Client: My target is the ribonuclease P protein component from an uncultured bacterium: MKNYLRFPRNHRLITKAEFKYVFDKASKINQKHFLILFRPNQKQHARIGIIVGKRFVNSAVTRNQIRRVIRDSFRLNQKNLSGWDIVVITRLQCDTLSKEKIREGINSLWKKLLMQHPNFSLS

My starting minibinder is: GPSLYEEVASKLDRNPELQSRMLSYIKNGEYAEALAAFLAVLFDDDDGDEDSDFFDFDFDEIFDKVADVVVEYFRKKFGIDDDEEESD

This is the structural model for those sequences.
Amino acid sequence: MKNYLRFPRNHRLITKAEFKYVFDKASKINQKHFLILFRPNQKQHARIGIIVGKRFVNSAVTRNQIRRVIRDSFRLNQKNLSGWDIVVITRLQCDTLSKEKIREGINSLWKKLLMQHPNFSLS
Amino acid sequence: GPSLYEEVASKLDRNPELQSRMLSYIKNGEYAEALAAFLAVLFDDDDGDEDSDFFDFDFDEIFDKVADVVVEYFRKKFGIDDDEEESD
Repeated sequence: MKNYLRFPRNHRLITKAEFKYVFDKASKINQKHFLILFRPNQKQHARIGIIVGKRFVNSAVTRNQIRRVIRDSFRLNQKNLSGWDIVVITRLQCDTLSKEKIREGINSLWKKLLMQHPNFSLS
Repeated sequence: GPSLYEEVASKLDRNPELQSRMLSYIKNGEYAEALAAFLAVLFDDDDGDEDSDFFDFDFDEIFDKVADVVVEYFRKKFGIDDDEEESD
């Protein structure tokens, strides 16, 4: 039973090479406020990178809030996302969303990824 | 060496397929997609093997700097309006 999921460093995309791996041959799912790029990683867990550009979200406080909401959603869903490297990129008007709308948008993207690849994840 | 603009312009001039795809994204207001496509090429070309120099790499900062230059390039070369600035 999991009531608290850790977000260890090896579940994060950190280096240029790790981001390049995803950018090079990613599948994509678009929404109004978020883009996800994702690619199989052949690992027993998911990894995430988050890009919140200043061009779309001027306030550092708001950027950190968006990152936190996305990370929390990933952490709660990462078992189901196992085997995917994922980069989340904010889009225009993302800074106008409430925490609840950010969470709903990201959760919808996870659901969409899983529905498009129903037999991928290791159960 | 060359400025960031000159480096971006050189890469786009050498890759007309990427340039065309990015132009299509930009005309549709899909700037994040355009930048992701460009970054895949940028990260692949120069230092195929990234050293410790990219530890603590601030991807938000790089994304913003590249975004500014890409917008400038396409504005100068194709006359694209900058819809992201919410003019008016």

What does the site look like?

Consultant: Target F19, F23, I51, F56 and I89 offer hydrophobic surface, bordered by basic K16, K20, R55, R67 and R91. The binder meets them mainly with helices 3 and 5 and nearby loops. All structures and binding changes here are computed, not measured. Each variant is built on and compared with the template, the best binder so far.

Client: Binder loop residue S87 has no stable target contact. Would you expect S87→N to destabilise the complex?

Consultant: No, predicted stability stays about the same. Asparagine finds no partner either, so the template stands.

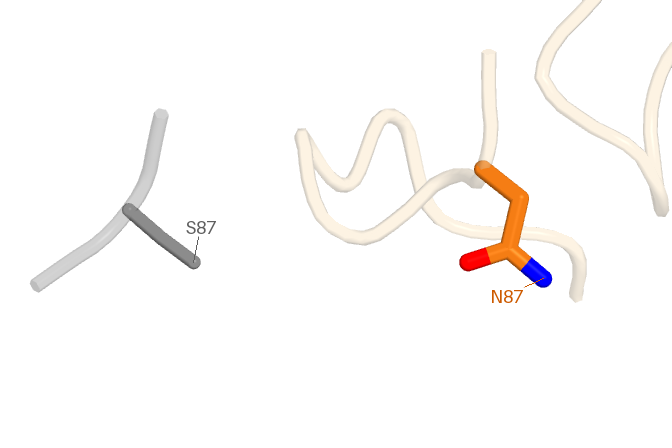
S87→N, with no target residue nearby; close-ups show old side chains gray, new ones orange and target residues blue. Here and below, any dashes link polar atoms that lie close in one sampled model; the text counts only contacts that most of the models share.

Client: F59, in binder helix 5, rests against target T15, K16 and F19. If we make F59→M, do we lose affinity?

Consultant: No, we are predicted to gain it, and this becomes the template. Methionine contacts target F19, F23 and I51, while binder F57 gains target T15 and F19, and binder A36 gains target F23. A flexible chain probably fits this hydrophobic patch better and leaves room for its neighbours.

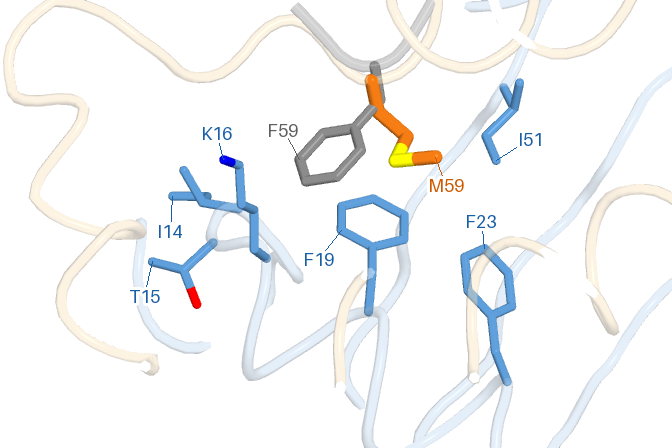
F59→M among target T15, K16, F19, F23 and I51.

Client: Binder loop residue F57 covers target I14, T15, K16 and F19. In helix 5, M59 meets target F19, F23 and I51, and F63 meets target I51 and I89. Would F57→T/M59→Y/F63→T bind weaker or stronger?

Consultant: Far weaker, by prediction, so the template stays. No reliable pose emerges. Removing two rings while enlarging residue 59 may wreck the hydrophobic fit, but no single substitution can be blamed.

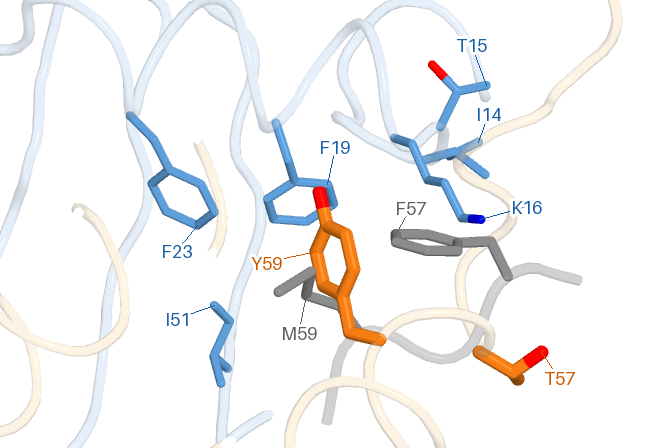
F57→T/M59→Y overlaid on the template's pose, near target T15, K16, F19 and F23.

Client: I need a binder at least as good as the template. Does F57→Y alone, at that same patch, clear the bar?

Consultant: No, it is predicted to fall short. Tyrosine holds no lasting contact, and binder M59 loses target F23. The added hydroxyl seems poorly accommodated. We keep phenylalanine.

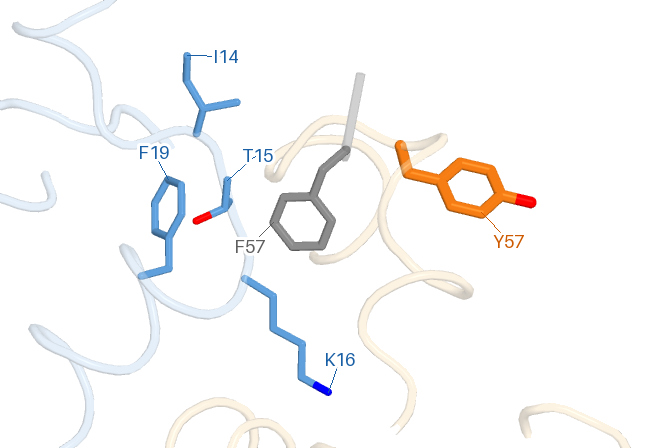
F57→Y beside target I14, T15, K16 and F19.

Client: F54, in binder helix 4, has no regular target partner. Would F54→Y destabilise the complex?

Consultant: No, modelled stability is much the same. Tyrosine reaches target R9, apparently to little benefit, and is not adopted.

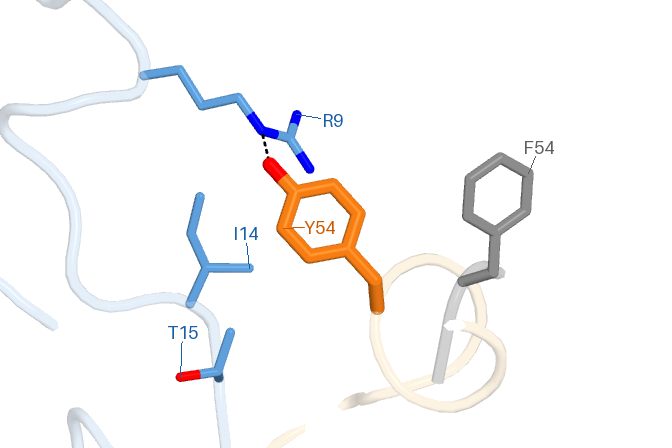
F54→Y near target R9, I14 and T15.

Client: In a binder loop, F43 lies against target K16 and K20, and D46 grazes that K16. Helix 5's D60 contacts target V52, hydrogen-bonds to its backbone and pairs with target R67. Do we lose affinity with F43→E/D46→W/D60→L?

Consultant: Yes, predicted affinity falls sharply, and the variant is dropped. It cannot be placed confidently. Losing both aromatic packing and a polar anchor could explain that, though their shares are unknown.

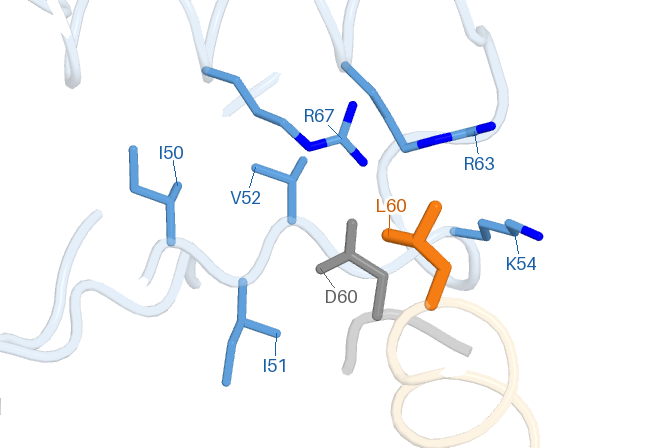
D60→L overlaid on the template's pose, near target V52 and R67.

Client: E50, in binder helix 4, only brushes target K16. Would E50→Y bind weaker or stronger?

Consultant: Probably neither; the predictions are roughly equal. Tyrosine makes no persistent contact, suggesting a peripheral position. The template is unchanged.

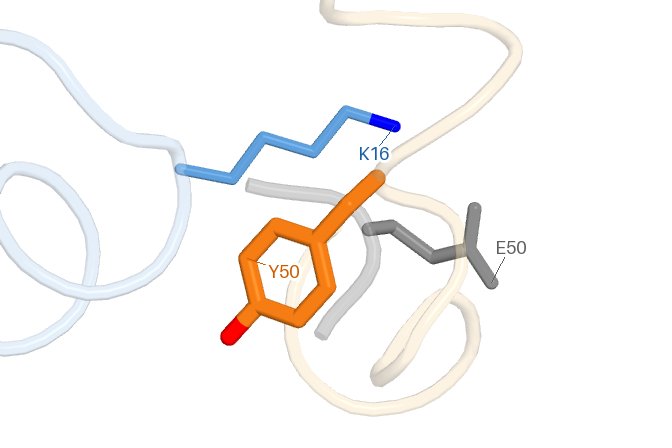
E50→Y near target K16.

Client: Y31, in binder helix 3, lacks a firm target contact. Is Y31→L at least as good as the template?

Consultant: Yes, it is predicted to surpass it, and is carried forward. Leucine settles against target F56, where a smaller aliphatic group probably fits more easily. Binder Y25 regains a hydrogen bond to target K28, though binder D60 loses its packing against target V52.

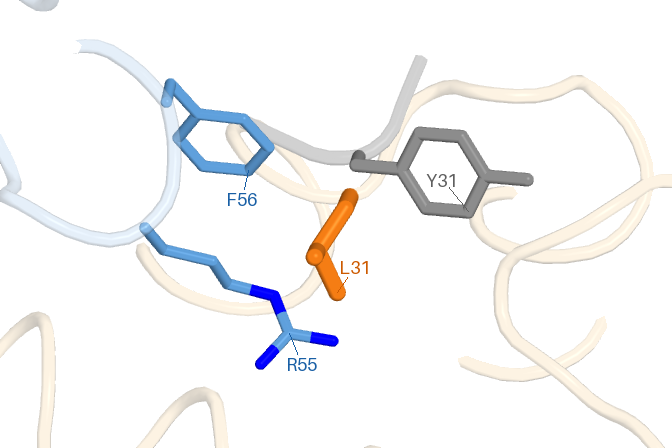
Y31→L beside target R55 and F56.

Client: Binder F57 still covers target I14, T15, K16 and F19. Would you expect F57→I to destabilise the complex?

Consultant: No, stability is expected to hold. Isoleucine keeps the last three contacts and forms a backbone hydrogen bond with target I14, while binder D56 gains target R9 and I14. Hydrophobicity seems to matter more here than a ring. The template retains F57.

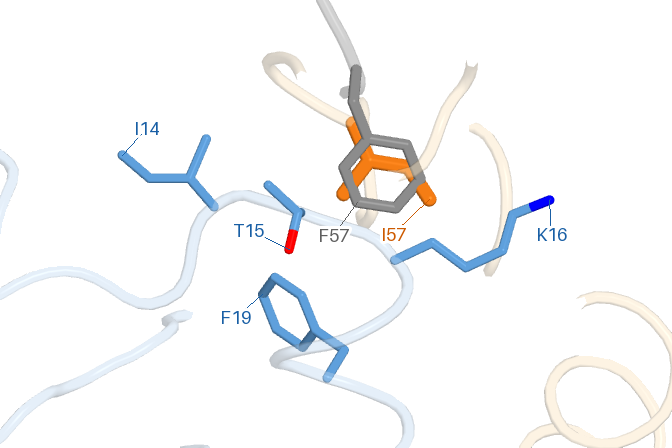
F57→I beside target I14, T15, K16 and F19.

Client: Binder D53, in helix 4, touches target T15. Binder D60 holds target V52 and R67, and F63 meets target I51 and I89. If we make D53→S/D60→Y/F63→I, do we lose affinity?

Consultant: Yes, computed affinity falls, so we keep the template. The binder shifts, and serine has no steady partner. Tyrosine hydrogen-bonds to the target L13 backbone and meets target F19, G49 and I50, while isoleucine meets target F19 and I51. These contacts probably cannot replace the lost salt bridge and original packing.

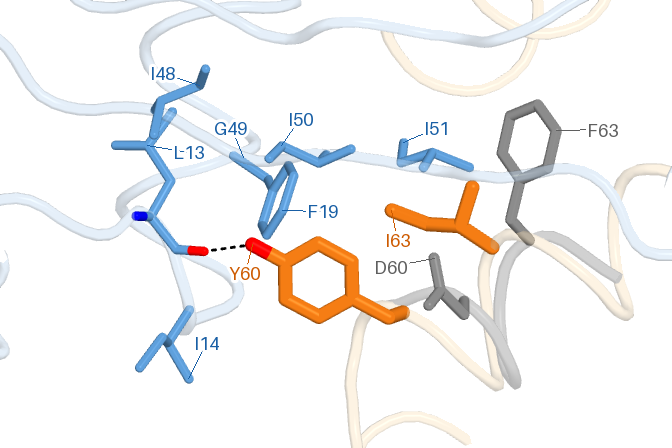
D60→Y/F63→I near target L13, F19, G49, I50 and I51.

Client: In binder helix 3, E33 contacts target L35 and pairs with target R91, while A36 skims target F23 and L37. Binder loop residue D44 grazes target K20. Would E33→N/A36→V/D44→P bind weaker or stronger?

Consultant: Stronger, the prediction says, making it the template. Asparagine keeps target L35 and hydrogen-bonds to target N30, valine presses against target F23 and L37, and proline lightly touches target K16 and K20. Binder G29 gains target R91, and binder A40 and D45 gain target K20. Fuller packing and a stiffer loop may both help, but neither is isolated.

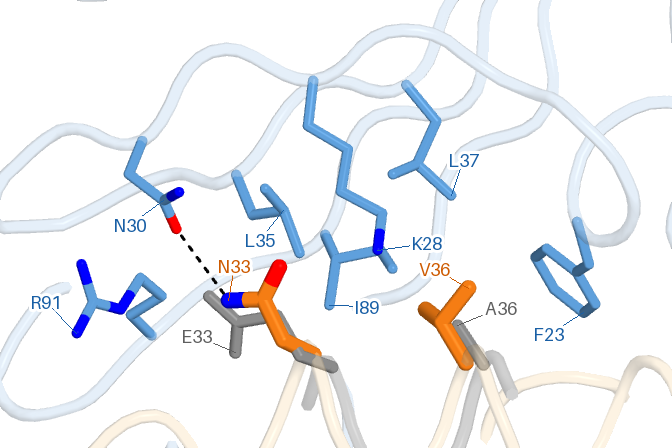
E33→N/A36→V among target F23, N30, L35, L37 and R91.

Client: In the binder's loops, E30 brushes target R91, while G48 and D88 have no stable partners. Helix 3's L39 meets target F23. Does E30→D/L39→F/G48→K/D88→Q clear the template's bar?

Consultant: Yes, it is predicted to surpass it, and all four substitutions are kept. Aspartate forms a salt bridge with target R91, phenylalanine lies against target F23, and the other two remain unengaged. Binder A32 gains target F56 and R91, and binder N33 bonds to target K28, though some neighbouring contacts go. The charge pair and aromatic contact are plausible contributors, neither tested alone.

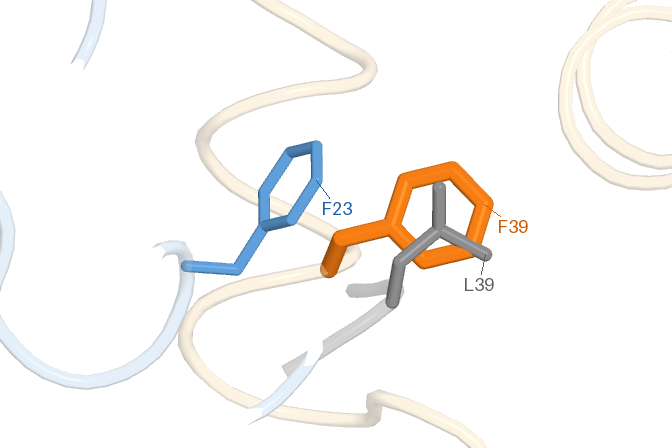
L39→F beside target F23.

Client: Binder D60 bonds to the target V52 backbone and pairs with target R67. Would D60→E destabilise the complex?

Consultant: No, predicted stability is similar. Glutamate preserves both interactions and adds packing against target I51 and V52, while binder D46 loses its salt bridge to target K16. Either acid seems to serve; D60 stays.

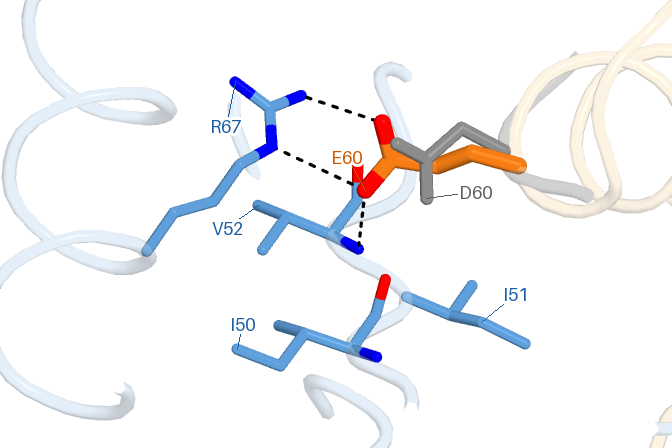
D60→E beside target I51, V52 and R67.

Client: Q19, in binder helix 2, has no lasting target contact. Do we lose affinity with Q19→V?

Consultant: No, modelled affinity is kept. Valine is equally unengaged, and binder D46 again loses target K16 without evident cost. The template stands.

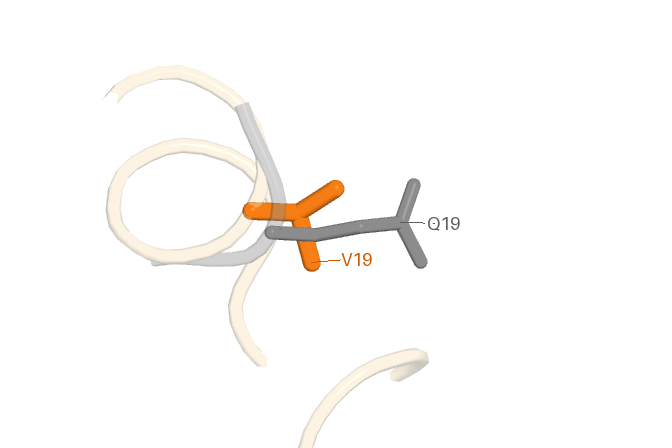
Q19→V, with no target residue close enough to draw.

Client: Binder A32, in helix 3, sits against target F56 and R91. Binder F43 spans target K16, F19, K20 and F23, and D46 pairs with that K16. Would A32→R/F43→V/D46→E bind weaker or stronger?

Consultant: Much weaker, by prediction, so it is set aside. Arginine keeps alanine's partners and adds target T90, and glutamate keeps the salt bridge, but valine reaches only target K20. Hydrogen bonds from binder Y25 to target K28 and binder N33 to target N30 disappear. The missing ring probably costs packing, and bulky arginine may disturb its neighbours.

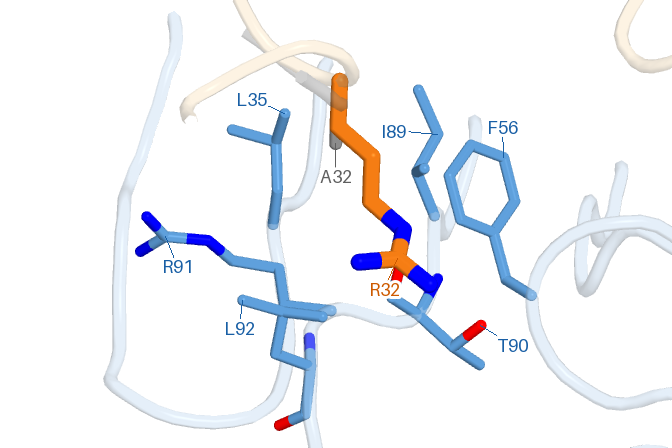
A32→R among target F56, T90 and R91.

Client: Binder V36 now rests on target L35 and L37. Does V36→G at least match the template?

Consultant: No, it is expected to fall short, so valine stays. Glycine only skims target F23 and L37, binder F43 loses target F19 and F23, and binder D46 loses its salt bridge. Glycine likely leaves a gap and may loosen helix 3.

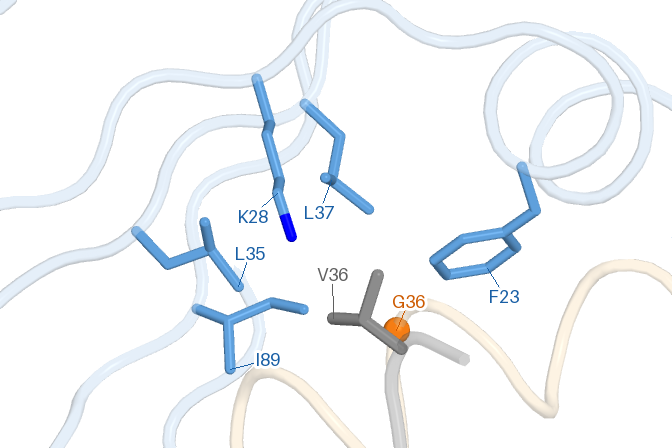
V36→G near target F23, L35 and L37.

Client: P2, in the binder's opening loop, makes no consistent target contact. Would P2→L destabilise the complex?

Consultant: No, computed stability stays about level. Leucine also finds no partner, which probably explains it, and is not adopted.

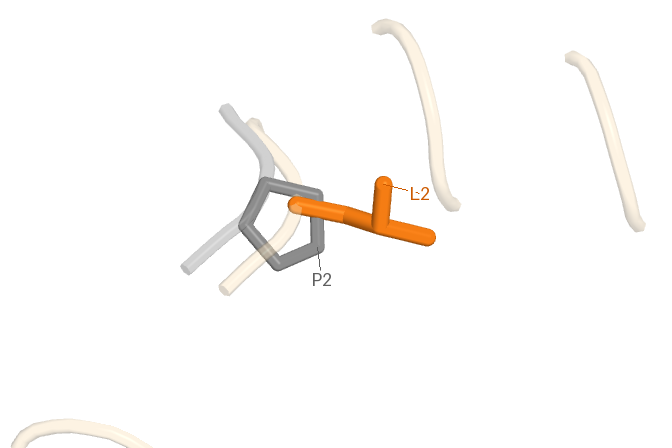
P2→L, with no target residue within drawing range.

Client: Binder F43 spans target K16, F19, K20 and F23, and loop residue D45 pairs with that K20. Binder D60 holds target V52 and R67, and F63 meets target I51, F56 and I89. If we make F43→Y/D45→E/D60→Y/F63→I, do we lose affinity?

Consultant: Yes, predicted affinity falls steeply, and the template remains. The binder repositions: its Y43 keeps only target K16 and K20, its E45 disengages, its Y60 meets target I50 and I51, and its I63 keeps only target I51. Lost salt bridges and thinner packing probably combine.

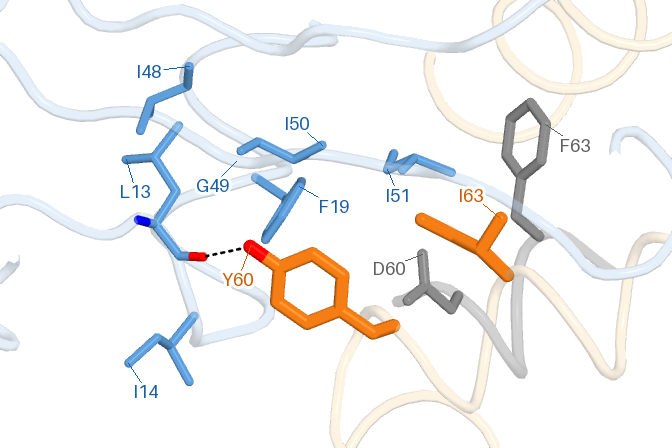
D60→Y/F63→I near target F19, I50 and I51.

Client: Which design comes out best overall?

Consultant: The one carrying E30→D/Y31→L/E33→N/A36→V/L39→F/D44→P/G48→K/F59→M/D88→Q. It has a confidently modelled interface and is predicted to bind far better than the start: GPSLYEEVASKLDRNPELQSRMLSYIKNGDLANALVAFFAVLFPDDDKDEDSDFFDFDMDEIFDKVADVVVEYFRKKFGIDDDEEESQ

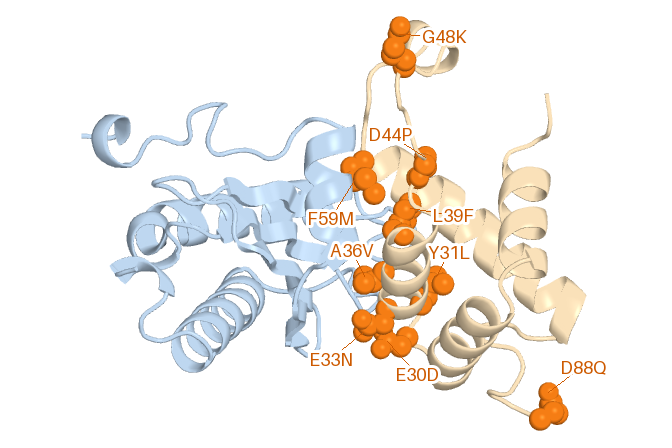
The final complex, with the target pale blue, the binder pale orange and substituted side chains as orange spheres.

Client: So what does this target want from a binder?

Consultant: The predictions favour a closely fitted hydrophobic centre. Binder F39, F43 and flexible M59 cover the patch around target F19 and F23, with phenylalanine or isoleucine at 57 alongside. Binder L31, small A32 and F63 surround target F56, and binder V36 fills the space by target L35 and L37.

Around that centre, they favour an acid at binder 60 for target R67 and the V52 backbone. Binder D30, D45 and D68 pair with target R91, K20 and R55 respectively, while binder Y25, N33 and D64 supply hydrogen bonds, though these roles are not tested singly.

They disfavour tyrosine at binder 57, glycine at 36, and combinations that replace F43 or F63 or remove the acid at 60. The substitutions tried at peripheral binder positions 2, 19, 50, 54 and 87 make little predicted difference.